# Antibody variants against a molybdopterin synthase sulfur carrier subunit

Our target is the molybdopterin synthase sulfur carrier subunit from Bacillaceae: MITLLFFAYLKEAIGKERLQLDASSMTVKELKQQLVSDYGFDLQHVMVAVNEEYATDDRVLQAGDIVAFIPPVSGG

Our starting antibody Fv, numbered sequentially along each chain: VH: DVQLQESGPSLVKPSQTLSLTCSVTGDSVTSGIWSWIRKFPGNRLEYMGFVKYDGSTNYNPSLKSRISITRDTSKNQYYLDLNSVTTEDTATYYCANLAKGYWGQGTLVTVSA VL: DIVLTQSPATLSVTPGNSVSLSCRASQSVDTNLHWYQQKSHESPRLLIKYAKSLESGIPSRFSGSGSGTDFTLSINSVETEDFGMYFCQQRPDGSITFGGGTKLEIK

Predicted starting complex, target first:
């Protein structure tokens, strides 16, 4: 199981601040594509951190990973 | 628990506009994607269109000239308008949130003179 | 538009036997392929999302496989409650289409 954390406008668009998902072996890119398909929001400029470290789209997710979606809002 | 309920006329005359309401309880139409799907006699399913959390829409290209999907967030409802119907629009109409697996019970609409 | 072709159109099976239902896409949908069951007088029920992810509450005898253009729904040891229509559906970027369905019926 992977834990997803949503911030700012993403939390409102989804209606939750966190979500549990069976996404092991999925890449960050594939996860983003599924979220776009499910919720209809744009992740093009959203930063992704895995276990508190910035991650690229080709990062492969592991069970127990915590994935944070951080919109490009300044300040904060 | 989340419930979706279609409402509207069961009989519409050709050339008129078919108008349906989806009433949502237990979740907000301001969250996610809210769709209209229809099932024709013979069990064929067709995606018609959706409205998103931000009010933007997407329509099946085969219907784009005659479909409109809107919402009223204060009533937690979204709507289907299908213009210039013919007998070929006779179907069971469903409202649905496909990503969350929520479906209404469906409403049969017959288009007949 | 992406056309989803399901085969066979009808599948007759004796309860206890296993079956596989095919869905072929006219172009790649990667893994954005989902399976629904619809019994008579009921609304569609989501079984499998993203080719192989079993929905909560769906029996483990259901499984999905495939990617790209060729997808399979498998039912191991069919139960009498499993008879009905099965549809595949794809939804990348708001291009949503359904397959024509496979009717699963008792032999």
């Amino acid at each position: 199981m992977i834990t997803l954390l949503f911030f700012a406008y993403l939390k409102e668009a989804i209606g939750k601040e966190r979500l549990q998902l069976d996404a092991s072996s999925m890449t960050v890119k594939e996860l983003k594509q599924q979220l776009v398909s499910d919720y209809g929001f744009d992740l093009q400029h959203v930063m992704v951190a895995v276990n508190e470290e910035y991650a690229t789209d080709d990062r492969v997710l592991q069970a127990g990973d915590i994935v944070a979606f951080i919109p490009p809002v300044s300040g904060g | 628990d989340v419930q979706l309920q279609e409402s509207g006329p069961s009989l519409v005359k050709p050339s008129q506009t078919l108008s349906l309401t989806c009433s949502v309880t237990g979740d907000s139409v301001t969250s996610g994607i809210w769709s209209w799907i229809r099932k024709f006699p013979g069990n064929r399913l067709e995606y018609m269109g959706f409205v998103k959390y931000d009010g933007s829409t997407n329509y099946n290209p085969s219907l784009k000239s005659r479909i409109s999907i809107t919402r009223d967030t204060s009533k937690n409802q979204y709507y289907l308008d299908l213009n210039s119907v013919t007998t070929e629009d006779t179907a069971t109409y469903y409202c649905a949130n496909l990503a969350k697996g929520y479906w209404g019970q469906g409403t049969l609409v017959t288009v007949s003179a | 538009d992406i056309v989803l072709t399901q085969s066979p159109a009808t599948l007759s099976v004796t309860p206890g036997n296993s079956v596989s239902l095919s869905c072929r896409a006219s172009q790649s949908v990667d893994t954005n392929l989902h399976w629904y069951q619809q019994k008579s007088h009921e609304s569609p029920r989501l079984l499998i999302k993203y080719a192989k992810s079993l929905e909560s509450g769906i029996p483990s005898r259901f499984s999905g496989s495939g990617s790209g253009t060729d997808f399979t729904l498998s039912i191991n040891s069919v139960e009498t409650e499993d008879f009905g229509m099965y549809f595949c559906q794809q939804r990348p970027d708001g291009s949503i289409t359904f397959g024509g369905g496979t009717k699963l019926e008792i032999k």

Every structure and binding outcome here comes from prediction, not measurement.

## 1. Heavy-chain 99, light-chain 50

We begin with A to L at heavy-chain position 99 and Y to F at light-chain position 50. A99 rests against target D38, while Y50 lies against target Q34 and D38, hydrogen-bonding to D38 and the Q34 backbone.

The way I see it, this is a large loss for predicted binding. No reliable pose emerges. Phenylalanine lacks tyrosine's hydrogen-bonding hydroxyl, and leucine may crowd D38, so either could be responsible. We keep the starting design.

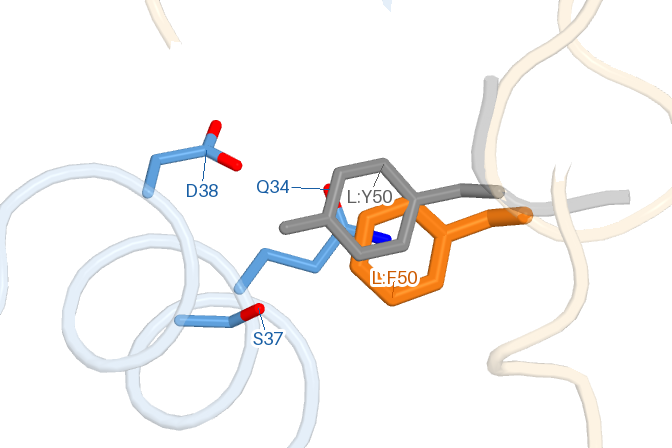
Y to F at light-chain position 50, overlaid on the earlier pose near target Q34, S37 and D38, with old side chains gray, new ones orange and target residues blue in all close-ups. Only one of the repeated predictions is pictured each time, with dashes for its possible hydrogen bonds; the text follows the consensus of the predictions, so the two can differ.

## 2. Heavy-chain 30, 53 and 100

Three heavy-chain mutations come together: T to S at position 30, Y to G at 53 and K to S at 100. Y53 leans on target A13 and F41, T30 grazes E12 and A13, and K100 grazes Y39.

The predicted binding call is weakened relative to the start. The complex cannot be placed confidently. I suspect the missing ring at 53, since it makes the most substantial contact of the three.

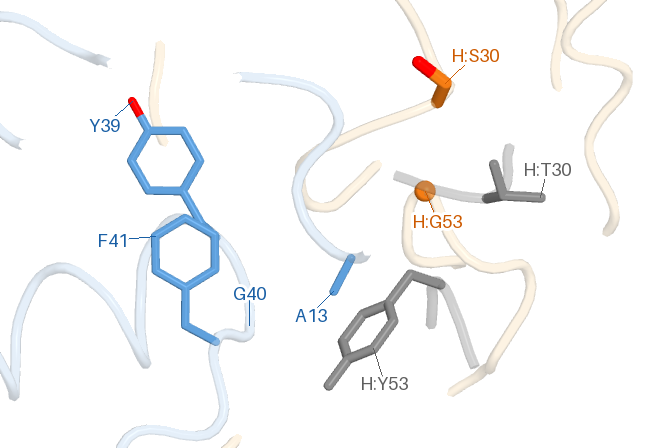
Heavy-chain Y to G at 53 and T to S at 30, with target A13, Y39, G40 and F41.

## 3. Heavy-chain 30 and 31, light-chain 50

We pair heavy-chain T to S at 30 and S to R at 31 with light-chain Y to R at 50. T30 is peripheral, S31 hydrogen-bonds to the target's I14 backbone, and Y50 holds Q34 and D38.

With these on the binder, predicted binding is down, and the pose is uncertain. Arginine might seem a natural partner for D38, but its flexible chain may substitute poorly for a flat ring.

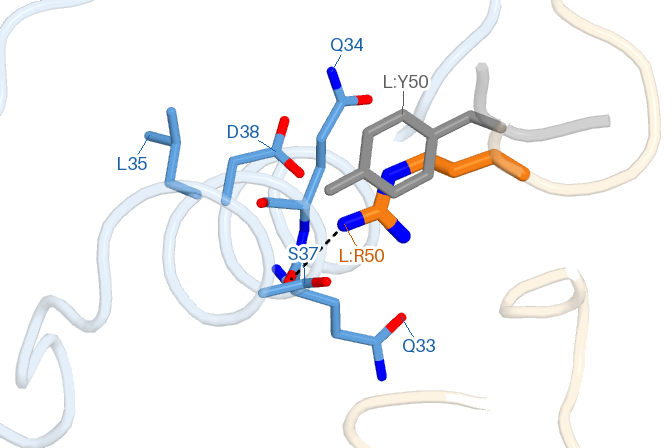
Light-chain Y to R at 50, with target Q33, Q34, S37 and D38.

## 4. Heavy-chain 53, light-chain 50 and 91

Here we make heavy-chain Y to W at 53, and light-chain Y to I at 50 and R to E at 91. Both tyrosines lie against the target. R91, in CDR-L3, hydrogen-bonds to target S37 and forms a salt bridge with D38.

These mutations likely make a far looser binder, with no dependable pose. Glutamate would bring a negative charge toward D38, though replacing both tyrosines may also matter.

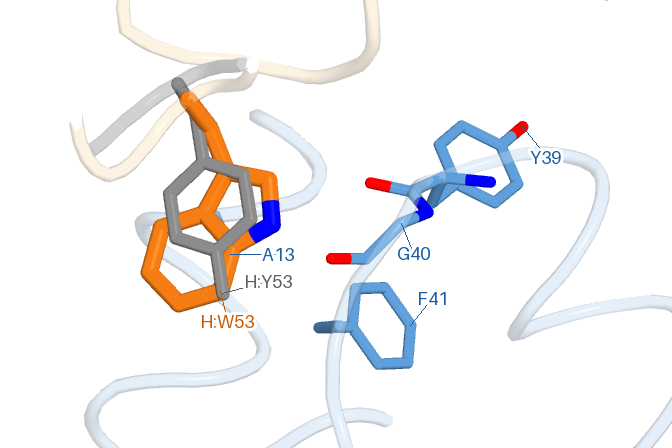
Heavy-chain Y to W at 53, with target A13, Y39, G40 and F41.

## 5. Heavy-chain 31 and 99

Now take heavy-chain S to R at 31 and A to G at 99. S31 bonds to the target's I14 backbone, and A99 touches D38.

For this pair, predicted binding improves. R31 trades the hydrogen bond for packing along target A13, I14 and G15, while G99 only brushes D38. Arginine's long chain may cover more surface, and glycine may give D38 room. Both go forward in the best design so far.

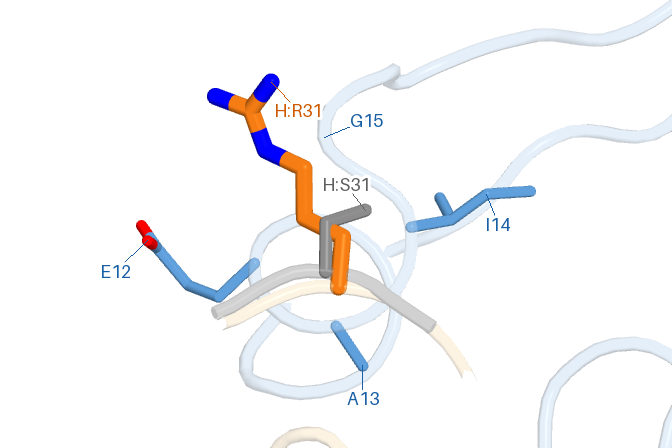
Heavy-chain S to R at 31, with target E12, A13, I14 and G15.

## 6. Heavy-chain 54, light-chain 92 and 93

We try heavy-chain D to N at 54, with light-chain P to F at 92 and D to N at 93. None of the old residues contacts the target consistently.

As I read the prediction, this is a gain for binding, and all three are kept. F92 just reaches target Q33 and the asparagines make no lasting contact, so contacts explain little. Removing two negative charges near a target surface bearing E12, D38 and D42 might help.

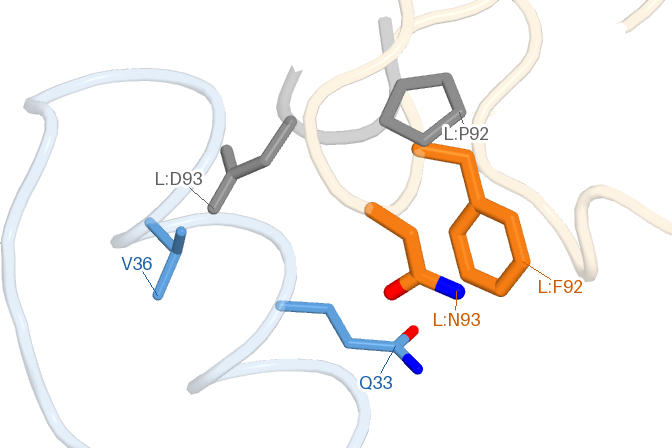
Light-chain P to F at 92 and D to N at 93, with target Q33 and V36.

## 7. Heavy-chain 32, light-chain 91 and 92

The mutations are heavy-chain G to S at 32, and light-chain R to E at 91 and F to M at 92. G32 shares a backbone hydrogen bond with target A13, R91 grips S37 and D38, and F92 skims Q33.

The computed call is greatly weakened relative to the best design so far. Once again, a variant with glutamate at 91 has no trustworthy pose, consistent with repulsion from D38.

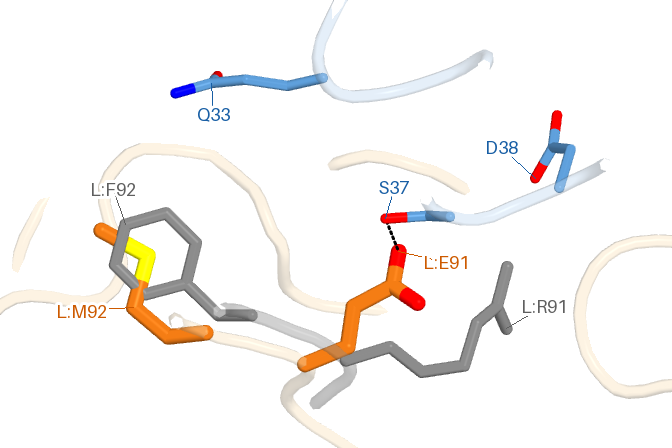
Light-chain R to E at 91 and F to M at 92, with target Q33, S37 and D38.

## 8. Heavy-chain 33, light-chain 91

Consider heavy-chain I to F at 33 and light-chain R to H at 91. I33 nestles against target Y39 and G40, where a helix gives way to a loop. R91 pairs with D38 and bonds to S37.

Predicted binding goes sharply down. H91 touches S37 and makes a backbone hydrogen bond to it, but the salt bridge is gone, probably because histidine is shorter and mostly neutral. F33 lies along S37, D38 and Y39, and both it and heavy-chain K52 lose their packing on G40.

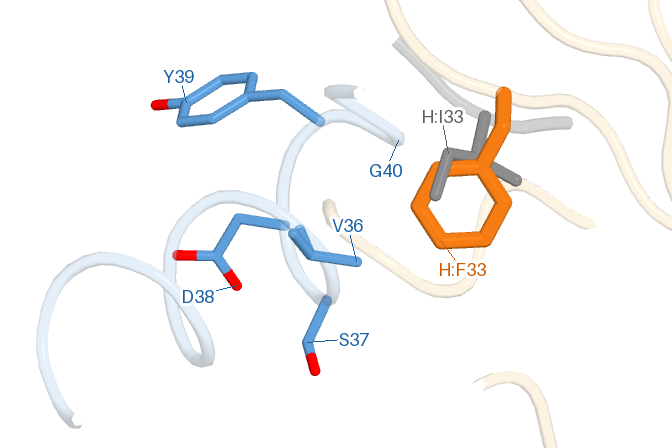
Heavy-chain I to F at 33, with target S37, D38, Y39 and G40.

## 9. Light-chain 30 and 91

Two light-chain mutations introduce proline: D to P at 30 and R to P at 91. D30 hydrogen-bonds to target Q33, and R91 engages S37 and D38.

The result is likely a much looser binder. P30 has no stable contact, and P91 reaches S37 without pairing with D38. Proline's side chain offers neither charge nor hydrogen bonds, which may hurt at both sites.

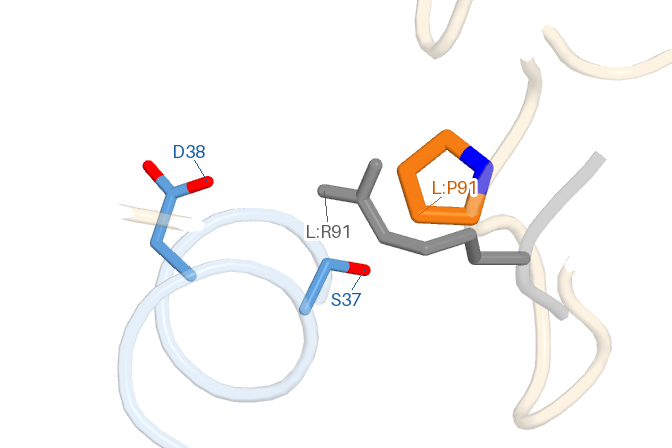
Light-chain R to P at 91, with target S37 and D38.

## 10. Heavy-chain 32, light-chain 30 and 51

We combine heavy-chain G to M at 32 with light-chain D to E at 30 and A to V at 51. G32 bonds to the target's A13 backbone, D30 bonds to Q33, and A51 has no regular partner.

For this trio, computed binding improves, and all three join the best design so far. M32 keeps the backbone bond and adds packing on target Y39. E30, one carbon longer, keeps Q33 and reaches K29 for a salt bridge. V51 stays out of contact.

Elsewhere, heavy-chain Y53 picks up target E12, heavy-chain R31 leaves A13, and light-chain Y50 loses its Q34 backbone bond. The extra reach at 32 and 30 plausibly outweighs those losses.

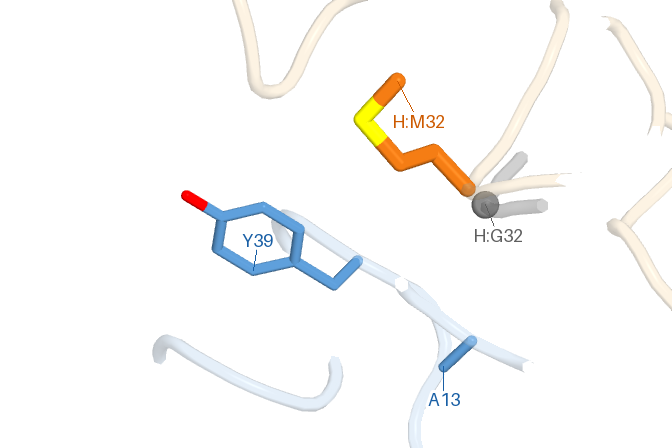
Heavy-chain G to M at 32, with target A13 and Y39.

## 11. Heavy-chain 33 and 52

On the heavy chain, we make I to Q at 33 and K to Y at 52. I33 sits on target Y39 and G40, while K52 touches G40 and hydrogen-bonds to its backbone.

To my eye, this is a major predicted loss. Q33 on the heavy chain keeps Y39 and bonds to the S37 backbone, but leaves G40. Y52 touches G40 without the hydrogen bond, and the salt bridge to target K29 disappears. The grip on G40 may help position the rest of the antibody.

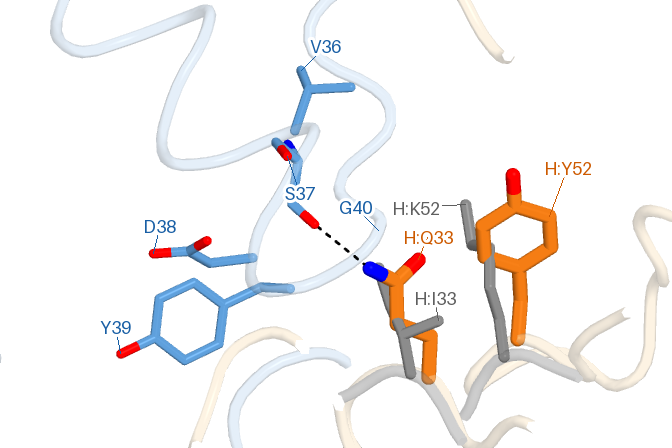
Heavy-chain I to Q at 33 and K to Y at 52, with target S37, D38, Y39 and G40.

## 12. Heavy-chain 30 and 97

Next come heavy-chain T to N at 30 and N to R at 97. The old residues only graze target E12 and D38, respectively.

The modelled call is much weakened. N30 still grazes E12, and R97 finds no steady partner. Heavy-chain M32 gains target I14, but Y53 slips off E12 and G40. Perhaps a bulky arginine at the base of CDR-H3 disturbs nearby loops, though the contacts leave the cause unclear.

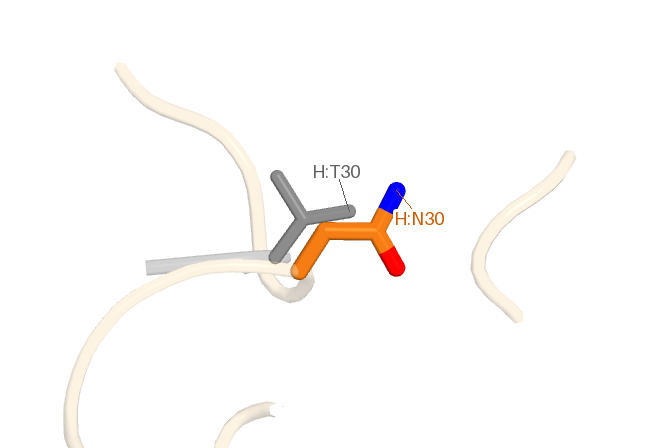
Heavy-chain T to N at 30, with no target residue near enough to draw.

## 13. Heavy-chain 30 and 53, light-chain 50

This variant has heavy-chain T to R at 30 and Y to N at 53, plus light-chain Y to N at 50. T30 skims target E12, Y53 covers E12, A13 and G40, and Y50 holds Q34 and D38.

On this binder, predicted binding is far down, without a convincing pose. Asparagine can hydrogen-bond, but probably cannot fill the space of either ring.

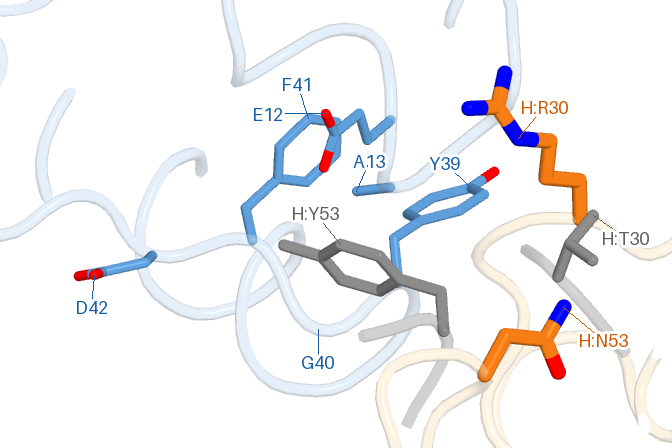
Heavy-chain Y to N at 53 and T to R at 30, overlaid on the earlier pose near target E12, A13, G40 and F41.

## 14. Heavy-chain 31 and 32, light-chain 30

We restore three starting residues: heavy-chain R to S at 31 and M to G at 32, and light-chain E to D at 30. R31 covers target I14 and G15, M32 holds A13 and Y39, and E30 engages K29 and Q33.

Together, these likely loosen binding greatly. S31 recovers its I14 backbone bond, but G32 hardly reaches A13 or Y39, and D30 loses K29 and only brushes Q33. The longer side chains appear valuable as a group.

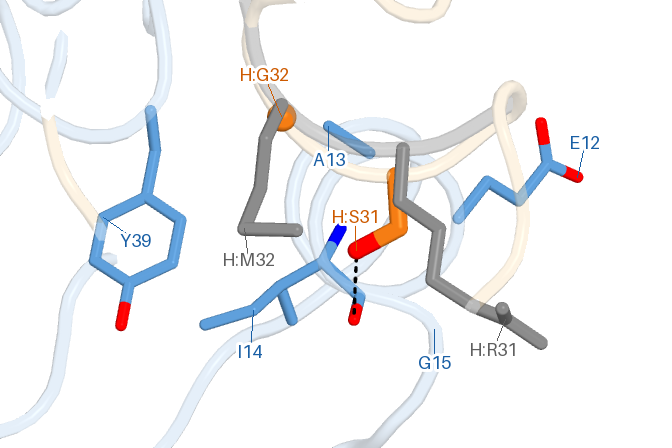
Heavy-chain R to S at 31 and M to G at 32, with target A13, I14, G15 and Y39.

## 15. Heavy-chain 32, light-chain 32 and 91

We make heavy-chain M to G at 32, with light-chain N to D at 32 and R to Y at 91. M32 contacts target A13 and Y39, N32 grazes Q33, and R91 binds S37 and D38.

Here predicted binding worsens considerably. G32 keeps the A13 bond but loses Y39. Both D32 and the Y91 backbone hydrogen-bond to S37, yet the salt bridges from 91 to D38 and from light-chain E30 to K29 vanish. Those hydrogen bonds apparently cannot compensate.

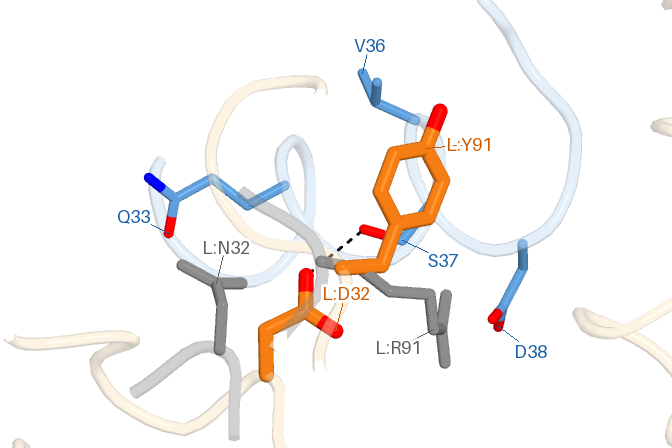
Light-chain R to Y at 91 and N to D at 32, with target Q33, S37 and D38.

## 16. Heavy-chain 30 and 53, light-chain 91

Take heavy-chain T to G at 30 and Y to L at 53, with light-chain R to Y at 91. T30 is marginal, Y53 spans target E12, A13 and G40, and R91 anchors S37 and D38.

I read this as a large predicted loss, and no firm pose is found. Losing both a broad ring and the positive charge facing D38 is a plausible cause.

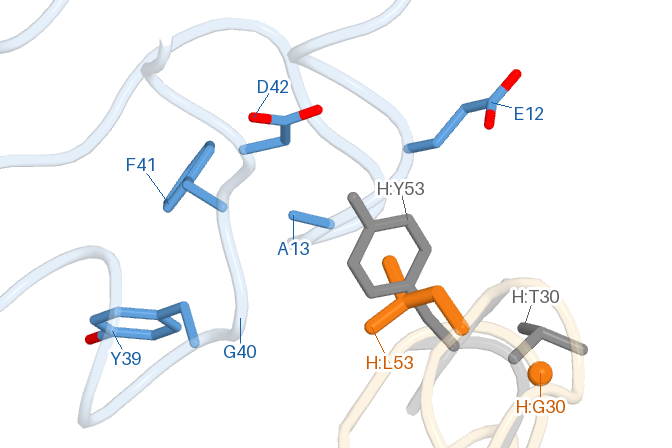
Heavy-chain Y to L at 53 and T to G at 30, overlaid on the earlier pose near target E12, A13, G40 and F41.

## 17. Heavy-chain 33, 53 and 100

These heavy-chain mutations are I to L at 33, Y to P at 53 and K to I at 100. I33 and K100 both press on target Y39, while I33 and Y53 share G40.

The binding prediction comes back far weaker, with the pose unresolved. All three new residues are nonpolar, so I infer that this patch needs particular shapes as well as hydrophobic surface.

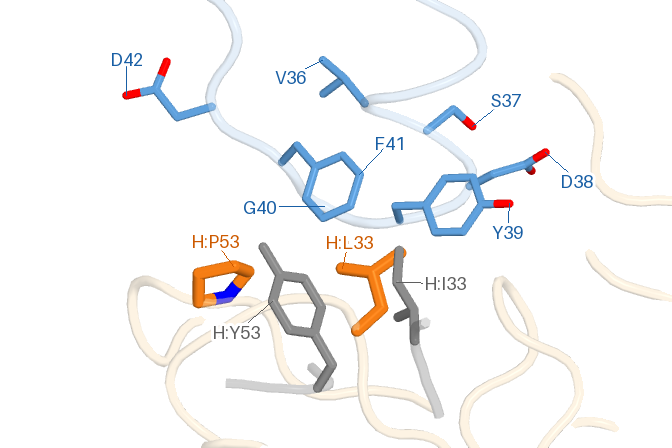
Heavy-chain I to L at 33 and Y to P at 53, with target Y39, G40 and F41.

## 18. Heavy-chain 30, 33 and 100

On the heavy chain we make T to P at 30, I to M at 33 and K to P at 100. T30 skims target E12, I33 meets Y39 and G40, and K100 lies against Y39.

Predicted binding drops steeply, and the pose shifts. M33 spreads over D38, Y39 and G40, but both prolines make only glancing contact. Heavy-chain R31 leaves I14 and G15 and takes over M32's backbone bond to A13. Proline's rigidity may be reshaping the loops.

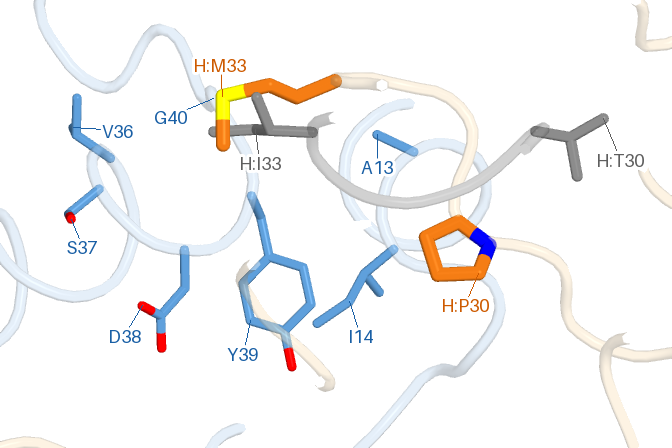
Heavy-chain I to M at 33 and T to P at 30, with target A13, I14, D38, Y39 and G40.

## What this target wants

The best design overall is variant 10, with a confidently modelled interface and far better predicted binding than the start. It carries heavy-chain R31, M32, N54 and G99, and light-chain E30, V51, F92 and N93.

Its sequence: VH: DVQLQESGPSLVKPSQTLSLTCSVTGDSVTRMIWSWIRKFPGNRLEYMGFVKYNGSTNYNPSLKSRISITRDTSKNQYYLDLNSVTTEDTATYYCANLGKGYWGQGTLVTVSA VL: DIVLTQSPATLSVTPGNSVSLSCRASQSVETNLHWYQQKSHESPRLLIKYVKSLESGIPSRFSGSGSGTDFTLSINSVETEDFGMYFCQQRFNGSITFGGGTKLEIK

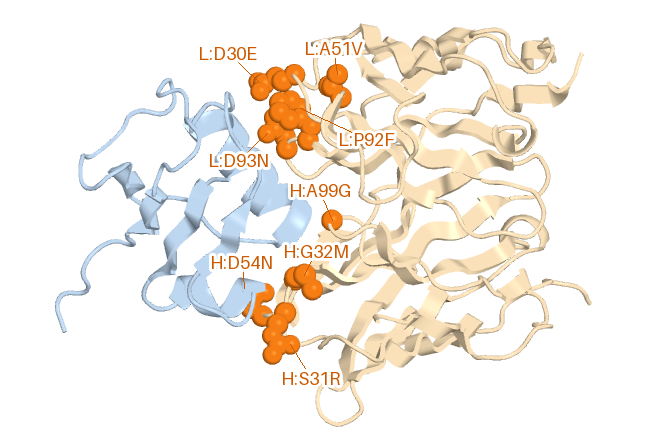
The final complex, with the target pale blue, the binder pale orange and side chains that differ from the start as orange spheres.

Since mutations always come in groups, these preferences are inferences. Around target S37 and D38, the predictions favor positive charge and hydrogen-bond donors: light-chain R91 and framework K49 form salt bridges with D38, while light-chain Y50 supplies a ring and a hydroxyl. Farther along that helix, light-chain position 30 appears to need an acid long enough to reach K29.

Around target Y39 and G40, the predictions favor heavy-chain I33 for its branched shape, K52 for its bond to the target backbone, and M32 and K100 for packing. Target E12 through G15 suit the ring of heavy-chain Y53 and the long chain of R31, with position 32 bonding to the A13 backbone.

The predictions argue against replacing light-chain R91 or Y50, or heavy-chain I33 or Y53, since every variant that does so fares worse. Above all, avoid turning an acid toward D38, and be wary of extra bulk at heavy-chain 97 and 99 or new prolines in the contacting loops.